# Side-chain replacements in a minibinder for an archaeal CBS domain protein

The target is a CBS domain-containing protein from Archaea, possibly represented here by just one domain.

Target sequence: MKVDQVMTKDVFVVRPDDTVAGAVKKLAEYGISGAPVVDHEGRLVGIITEADILNALKVKYKRLQMVYPSLSLVSVSFVETFDNKEAVEAFNEISTSMVSELMTKDVVTIENGSELGQVIQLMMDKKVNRIPVMEDGELVGIVSRADVMKGLASSEIVLKV

Starting minibinder, 67 residues: SEHERQVREMRARYAEAARRDEGRDSEMDAAMVYVLRILLKSFERTGEPVYRERFLGLAAYYRRVHS

A model of the two together, with the target as the first chain:
């Protein structure tokens, strides 16, 4: 089974100069957790994922962890009464940032015509859930973990691991 | 368990925010509701306090400005 038999061909993409707010609104609308970032010339320049957004939010909030190492035990009332300004500031800073500032630039890709087993191996080895599919330097699809699972459910495939 | 109780509290607040966002036409508000969802999902999966902390701060703010 080949990657083009299971991949999404109508790929939703975002631009490097889109705002994160605009990009995540579209991710939510399409029910997806990541998108390739493609420049004005059609070149794949990155991928933006929920993990990128979460990492940015996590970095901005380390100060509370350093002051209160046991915050995992903190009640809702404590956080709400202590100071929620940092959460809003982090959100505003990230949401108004450009996609290019948060995206993963070292994008894991696979060539069109690859076997599904190669896709699975790459997802495991690189710990990624989405892989852009390329052909002659052009983005021609994206394959997700869900696409792989659907392909496996519709056929019997002997995986070489 | 404490984790399960915290997740239930966060789910209730997320559902409230998502309900208030229905029919609204604000890109920033929609982005905030999306961020609440991924923070909840990540706290549920990992238990890392930072995800809950960010969630609670944003959810409290969202409720205040859309009360």
């Amino acid at each position: 089974m080949k990657v083009d038999q299971v991949m999404t061909k109508d790929v939703f993409v975002v631009r490097p100069d889109d705002t994160v707010a605009g990009a995540v609104k579209k991710l939510a609308e399409y029910g997806i957790s990541g998108a390739p970032v493609v420049d004005h010339e059609g070149r794949l320049v990155g991928i933006i994922t929920e993990a990128d957004i979460l990492n940015a939010l996590k970095v901005k909030y380390k100060r509370l962890q350093m002051v209160y190492p046991s915050l995992s035990l903190v009640s809702v009332s404590f956080v709400e009464t202590f100071d929620n300004k940092e959460a809003v500031e982090a959100f505003n800073e990230i949401s108004t940032s450009m996609v290019s500032e948060l995206m993963t630039k070292d994008v894991v890709t696979i060539e069109n015509g690859s076997e599904l087993g190669q896709v699975i191996q790459l997802m495991m080895d690189k710990k990624v859930n989405r892989i852009p599919v390329m052909e002659d330097g052009e983005l021609v699809g994206i394959v997700s973990r869900a696409d792989v699972m659907k392909g496996l459910a519709s056929s019997e495939i002997v995986l070489k691991v | 368990s404490e984790h399960e109780r915290q997740v239930r509290e966060m789910r209730a607040r997320y559902a409230e925010a998502a309900r208030r966002d229905e029919g609204r036409d604000s890109e920033m508000d929609a982005a905030m509701v999306y961020v609440l969802r991924i923070l909840l999902k990540s706290f549920e999966r990992t238990g890392e306090p930072v995800y809950r902390e960010r969630f609670l701060g944003l959810a409290a703010y969202y409720r205040r400005v859309h009360s």

The site is mostly helical. Target residues V24, I53, L54, L57 and F91 form a hydrophobic surface, bordered by charged E50, K58 and E80. The binder meets it mainly with helices 2 and 3.

All structures and outcomes here are computational predictions, not experimental measurements. Each design is compared with the parent, the best design up to that point.

## V35R and G57Y

Binder V35 rests against target F91, while binder G57 only grazes target V79, N84 and A87. With both replaced, the design ranks far worse and has no reliable binding geometry. Arginine probably puts charge into a hydrophobic region, and tyrosine may not fit where glycine does.

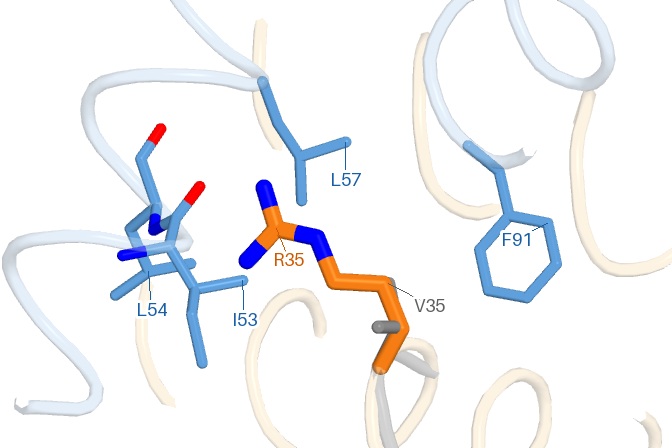
V35R overlaid on the parent's pose near target I53, L54, L57 and F91, with the old side chain gray, the new one orange and target residues blue. The close-ups each come from a single predicted structure, whose polar contacts are dashed; a bond that most other predictions lack is treated as absent in the text.

## Y51W and Y61V

The binder's Y51 contacts target L54, and its Y61 contacts target V88. Predicted affinity decreases sharply, and the binder cannot be placed with confidence. Tryptophan may be too bulky, or valine too short to reach its partner.

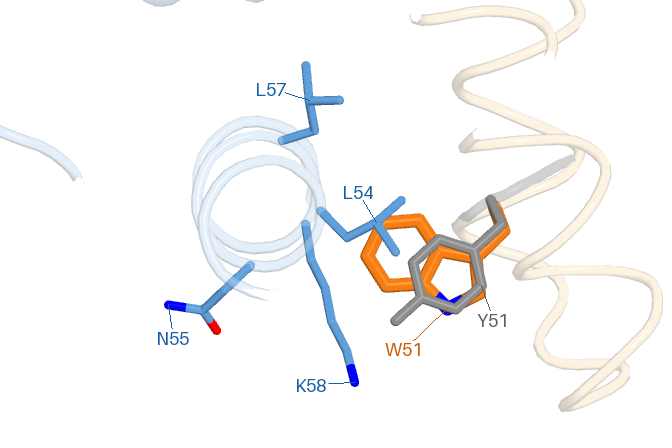
Y51W on the parent's pose, beside target L54, N55, L57 and K58.

## R13H and E27G

Binder R13 forms a salt bridge with target E80, and binder E27 lies against target A21 and G22. The pair underperforms in silico, leaving the pose uncertain. Histidine is a poor salt-bridge partner, while glycine gives up packing and may loosen helix 2.

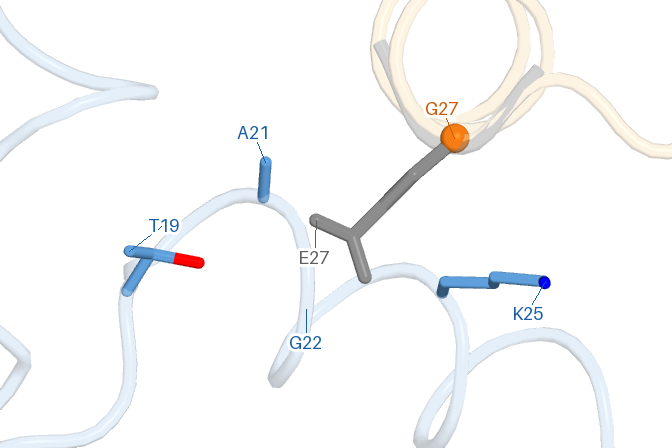
E27G on the parent's pose, near target T19, A21, G22 and K25.

## M28I and L58V

Binder M28 touches target F91 and S95; binder L58 touches target A87, V88 and F91. Predicted binding is much weaker, with no dependable complex. Both new side chains are beta-branched and have less reach, so they plausibly cover F91 less well.

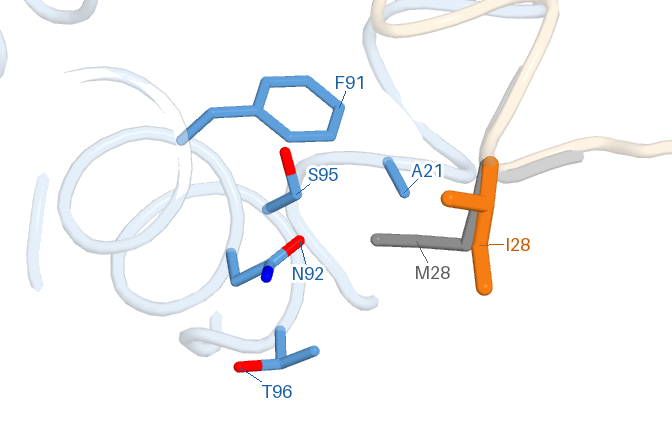
M28I on the parent's pose, near target A21, F91 and S95.

## E27D

This replacement shortens the binder glutamate beside target A21 and G22, keeping its charge. The design ranks about the same, so the starting design remains the parent. D27 keeps the A21 contact, and both it and binder D25 form salt bridges with target K25. Binder E53, however, now approaches target D83, and that repulsion may offset the gain.

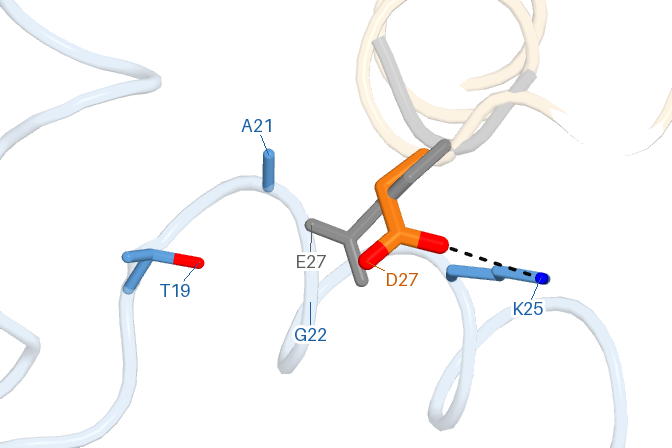
E27D with target T19, A21, G22 and K25.

## Y34V and K41R

Binder Y34 lies on target V24 and A28 and hydrogen-bonds to target E50, which also pairs with binder K41. The combination is expected to reduce affinity and yields no trustworthy pose. Arginine preserves the charge, making the lost tyrosine the likelier cause, though neither edit is tested alone.

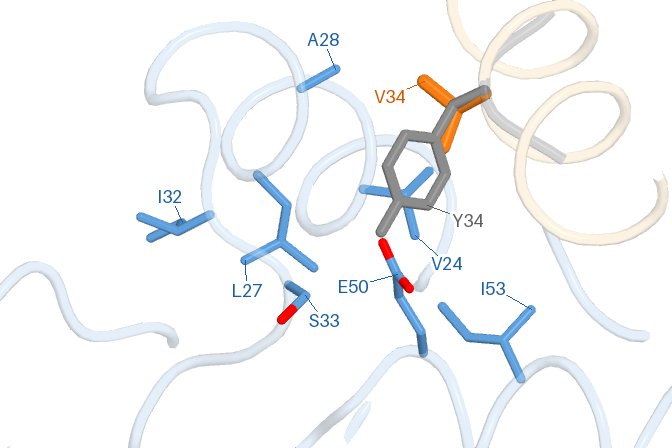
Y34V on the parent's pose, near target V24, A28, E50 and I53.

## R63L

Binder R63, on helix 3, makes only glancing contact with target E80. With leucine here, predicted affinity increases greatly, and this design becomes the parent. L63 merely brushes target V79; elsewhere, binder E27 gains contact with target K25, and binder L58 loses target A87. These small shifts do not explain so large an effect.

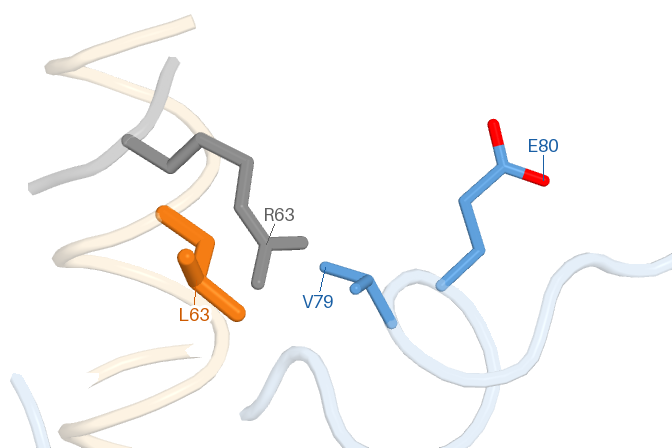
R63L beside target V79 and E80.

## L39D and R64K

In this parent, binder L39 sits against target L54 and L57, and binder R64 forms a salt bridge with target D83. The design ranks far worse and lacks a credible pose. Aspartate against two leucines is the main suspect, since burying a carboxylate is costly, although lysine might also weaken the bridge.

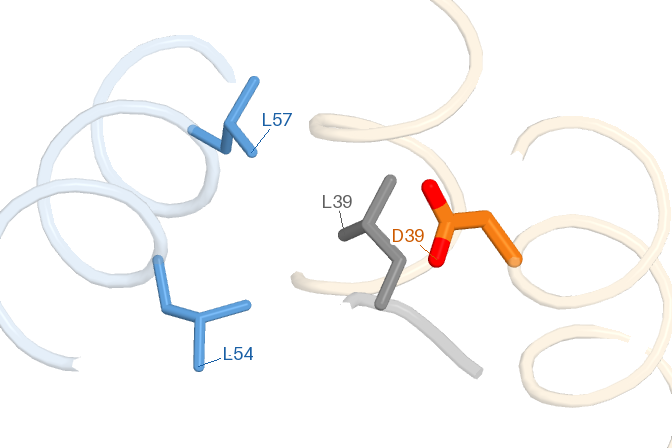
L39D on the parent's pose, facing target L54 and L57.

## R37Y and V50P

Binder R37 has no consistent partner in this parent, whereas binder V50 contacts target K58 and Y61. Predicted binding is far weaker, and the placement becomes unreliable. Proline may distort the start of helix 3, and tyrosine removes a charge that paired with target E50 in the starting design.

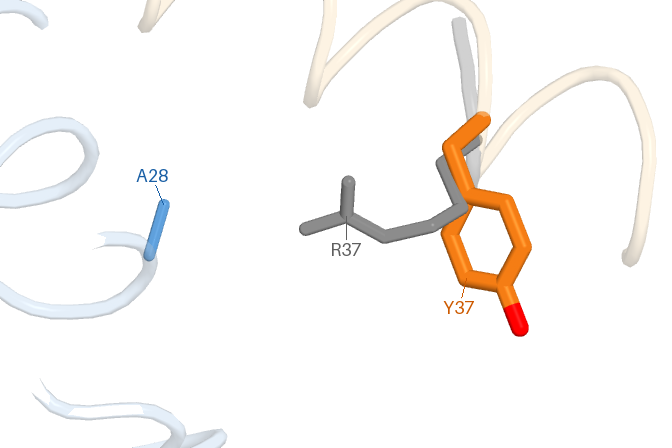
R37Y on the parent's pose, near target A28.

## E9A and R64Y

These replacements affect binder E9, which touches target F78, and binder R64, the partner of target D83. The design underperforms badly in silico, without a well-defined complex. Tyrosine cannot form the salt bridge, which may matter, but the shortened side chain at position 9 could also contribute.

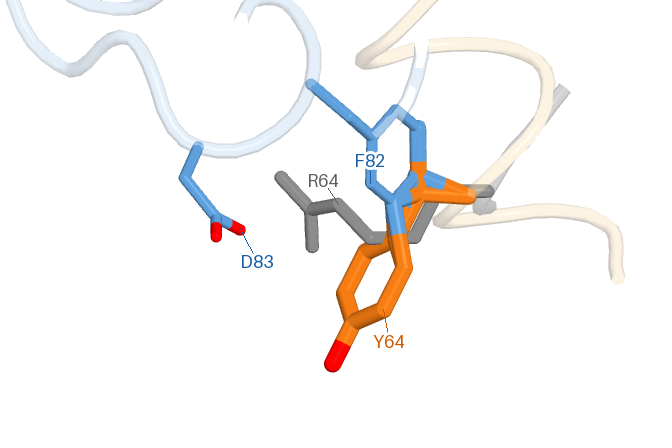
R64Y near target F82 and D83.

## L58R

Here the only replacement is at binder L58, which rests on target F91. Predicted affinity decreases steeply, and no convincing pose emerges. The loss belongs to this position alone, probably because a long, charged side chain is ill suited to the nonpolar patch around F91.

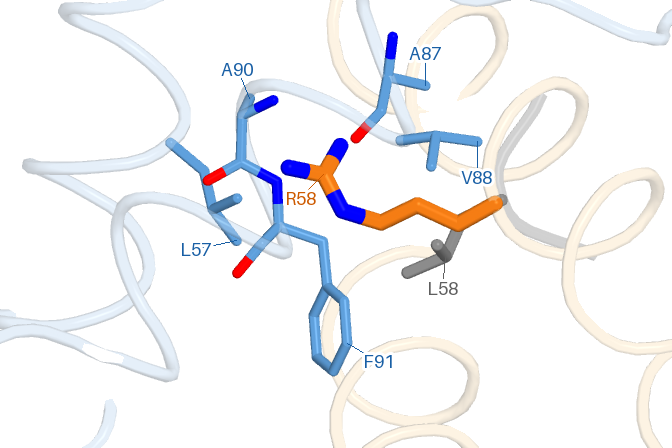
L58R on the parent's pose, among target L57, A87, V88 and F91.

## M32L and V35F

Binder M32 and V35 both contact target F91. Together the replacements are expected to enhance affinity, and both are carried forward. L32 keeps its contact, while F35 extends across target I53, L57, F91 and I94. Binder M28 also gains target T96 and binder L58 regains A87, though binder E27 loses target K25 and binder Y34 loses target A28. The new ring probably fills hydrophobic space that valine left empty, but its share is not isolated.

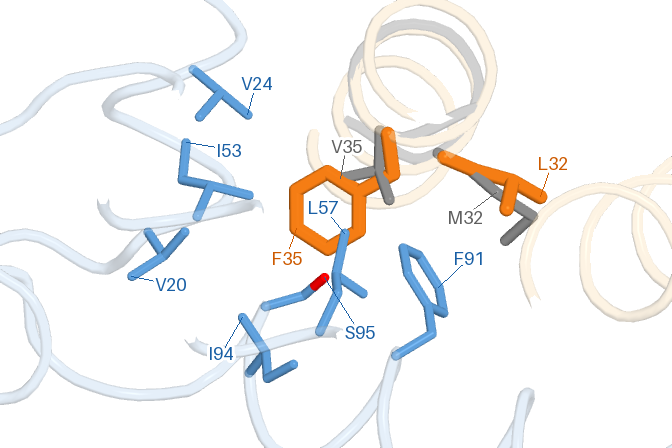
V35F and M32L with target I53, L57, F91 and I94.

## A30M and L58A

Binder A30 touches target K25, and binder L58 touches target A87 and F91. The design ranks far worse, with its binding mode unresolved. Methionine may crowd K25, and alanine likely leaves a gap, consistent with the earlier valine and arginine results at position 58.

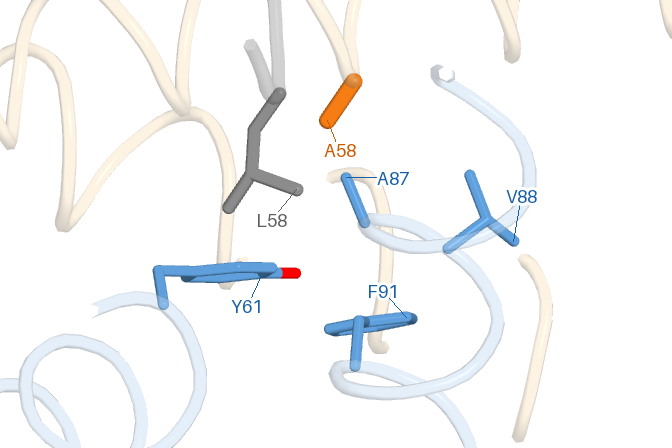
L58A near target Y61, A87, V88 and F91.

## Q6K and Y34F

Binder Q6 now lies against target F82, and binder Y34 against target V24 and I53. With lysine and phenylalanine, predicted binding is weaker. K6 forms a salt bridge with target E80, and F34 touches target V24, L27, E50 and I53. However, helix 1 loses packing on target F78 and F82, and binder E53 nears the like-charged target D83. These costs may outweigh the new contacts.

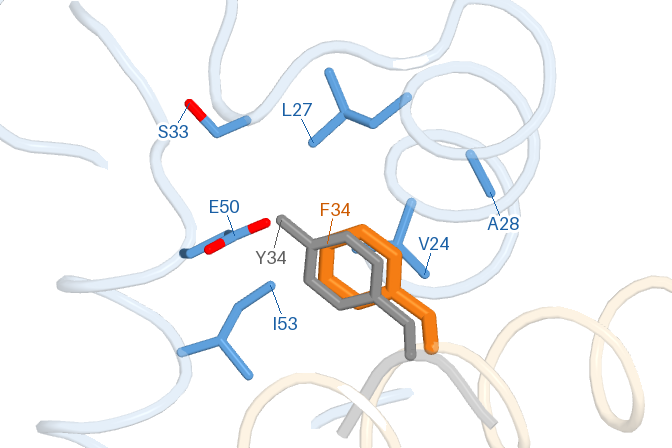
Y34F with target V24, L27, E50 and I53.

## M10L and R54I

Binder M10 contacts target F78 and F82. Binder R54 hydrogen-bonds to the backbone of target L57 and leans on target Y61. This design outperforms the parent in silico and takes its place. I54 nestles against L57 and Y61, binder L39 gains target L54, and binder V50 gains target K62. L10 has no steady partner, and helix 1 sheds contacts with F78 and F82, so the benefit more likely comes from nonpolar packing around position 54.

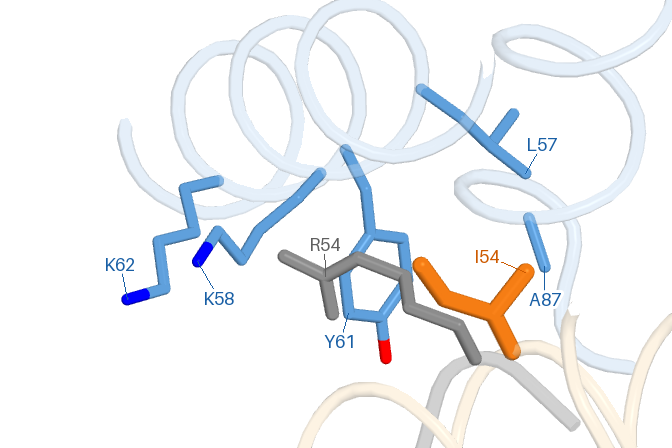
R54I near target L57, K58, Y61 and K62.

## M28S and I38H

Binder M28 covers target F91, S95 and T96, while binder I38 meets target E50, I53 and L54. Predicted affinity decreases. S28 scarcely reaches F91, H38 hydrogen-bonds to E50 but loses I53, and binder F35 slips away from target V20 and I94. The polar bond apparently cannot repay the lost hydrophobic contact.

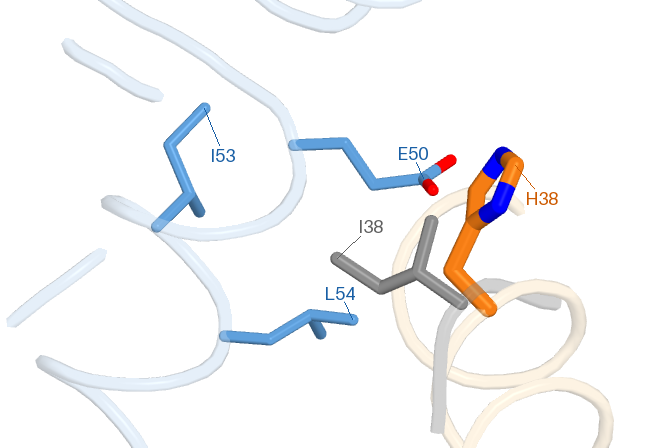
I38H with target E50, I53 and L54.

## F35Y and I54D

Binder F35 sits among target V20, I53, L57, F91 and I94, and binder I54 touches target L57 and Y61. The design ranks far worse. Y35 hydrogen-bonds to target S95 and meets V24 but loses V20 and I94. D54 loses L57, and binder V50 parts from target Y61 and K62. Both edits add polarity to largely nonpolar surroundings, so either could be responsible.

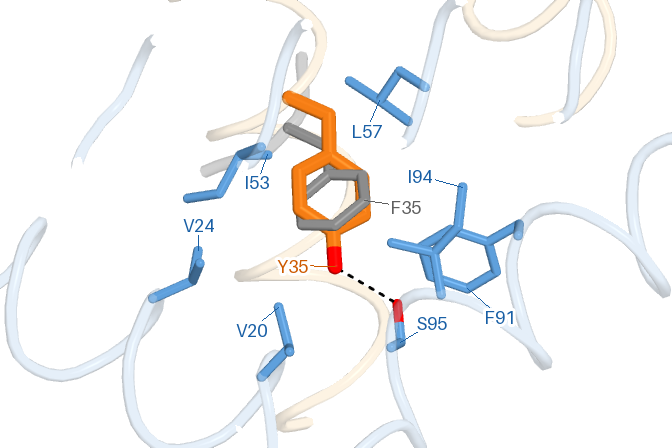
F35Y among target V20, V24, I53, L57, F91, I94 and S95.

## D21H and Y51F

Binder D21 has no lasting contact with the target, and binder Y51 rests on target L54. Predicted binding is stronger, and both replacements are kept. H21 likewise finds no regular partner, but F51 touches target L54 and K58, and binder S42 regains L54. Dropping the hydroxyl may let the ring settle more closely, though an indirect effect of H21 is possible.

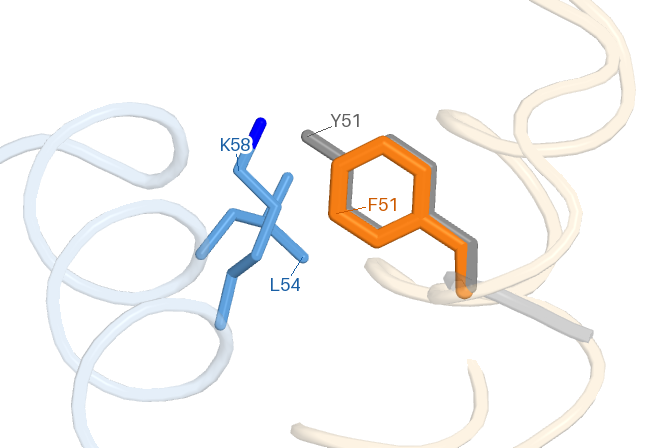
Y51F beside target L54 and K58.

## What the predictions favor for this target

The best design carries M10L, D21H, M32L, V35F, Y51F, R54I and R63L. It ranks far better than the start and has a confidently modelled interface.

Final sequence: SEHERQVRELRARYAEAARRHEGRDSEMDAALVYFLRILLKSFERTGEPVFREIFLGLAAYYLRVHS

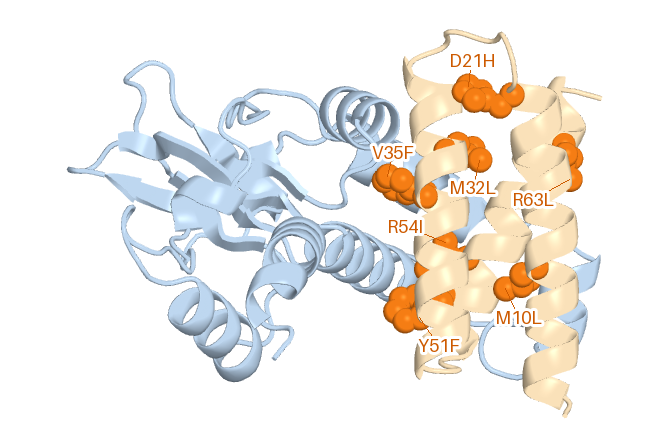
The final complex, with the target pale blue, the binder pale orange and side chains that differ from the start as orange spheres.

The predictions favor continuous nonpolar cover of target I53, L54, L57 and F91. On the binder, that means phenylalanine at 35, aliphatic side chains at 32, 38, 39 and 54, methionine at 28 and leucine at 58. Phenylalanine suits 51, while the favored designs keep tyrosine at 34 and 61. Leucine at 63 gives the clearest single gain, although its contacts do not reveal why.

Charges belong at the rim. In the final model, binder D25 pairs with target K25, R37 and K41 with target E50, E48 with target K58, R52 with target E80, and R64 with target D83.

The predictions argue against charged or polar groups in the hydrophobic center, shorter side chains at 28 and 58, and probably proline at 50. Most of these preferences rest on paired replacements, so the firmest evidence is for choosing leucine over arginine at binder positions 58 and 63.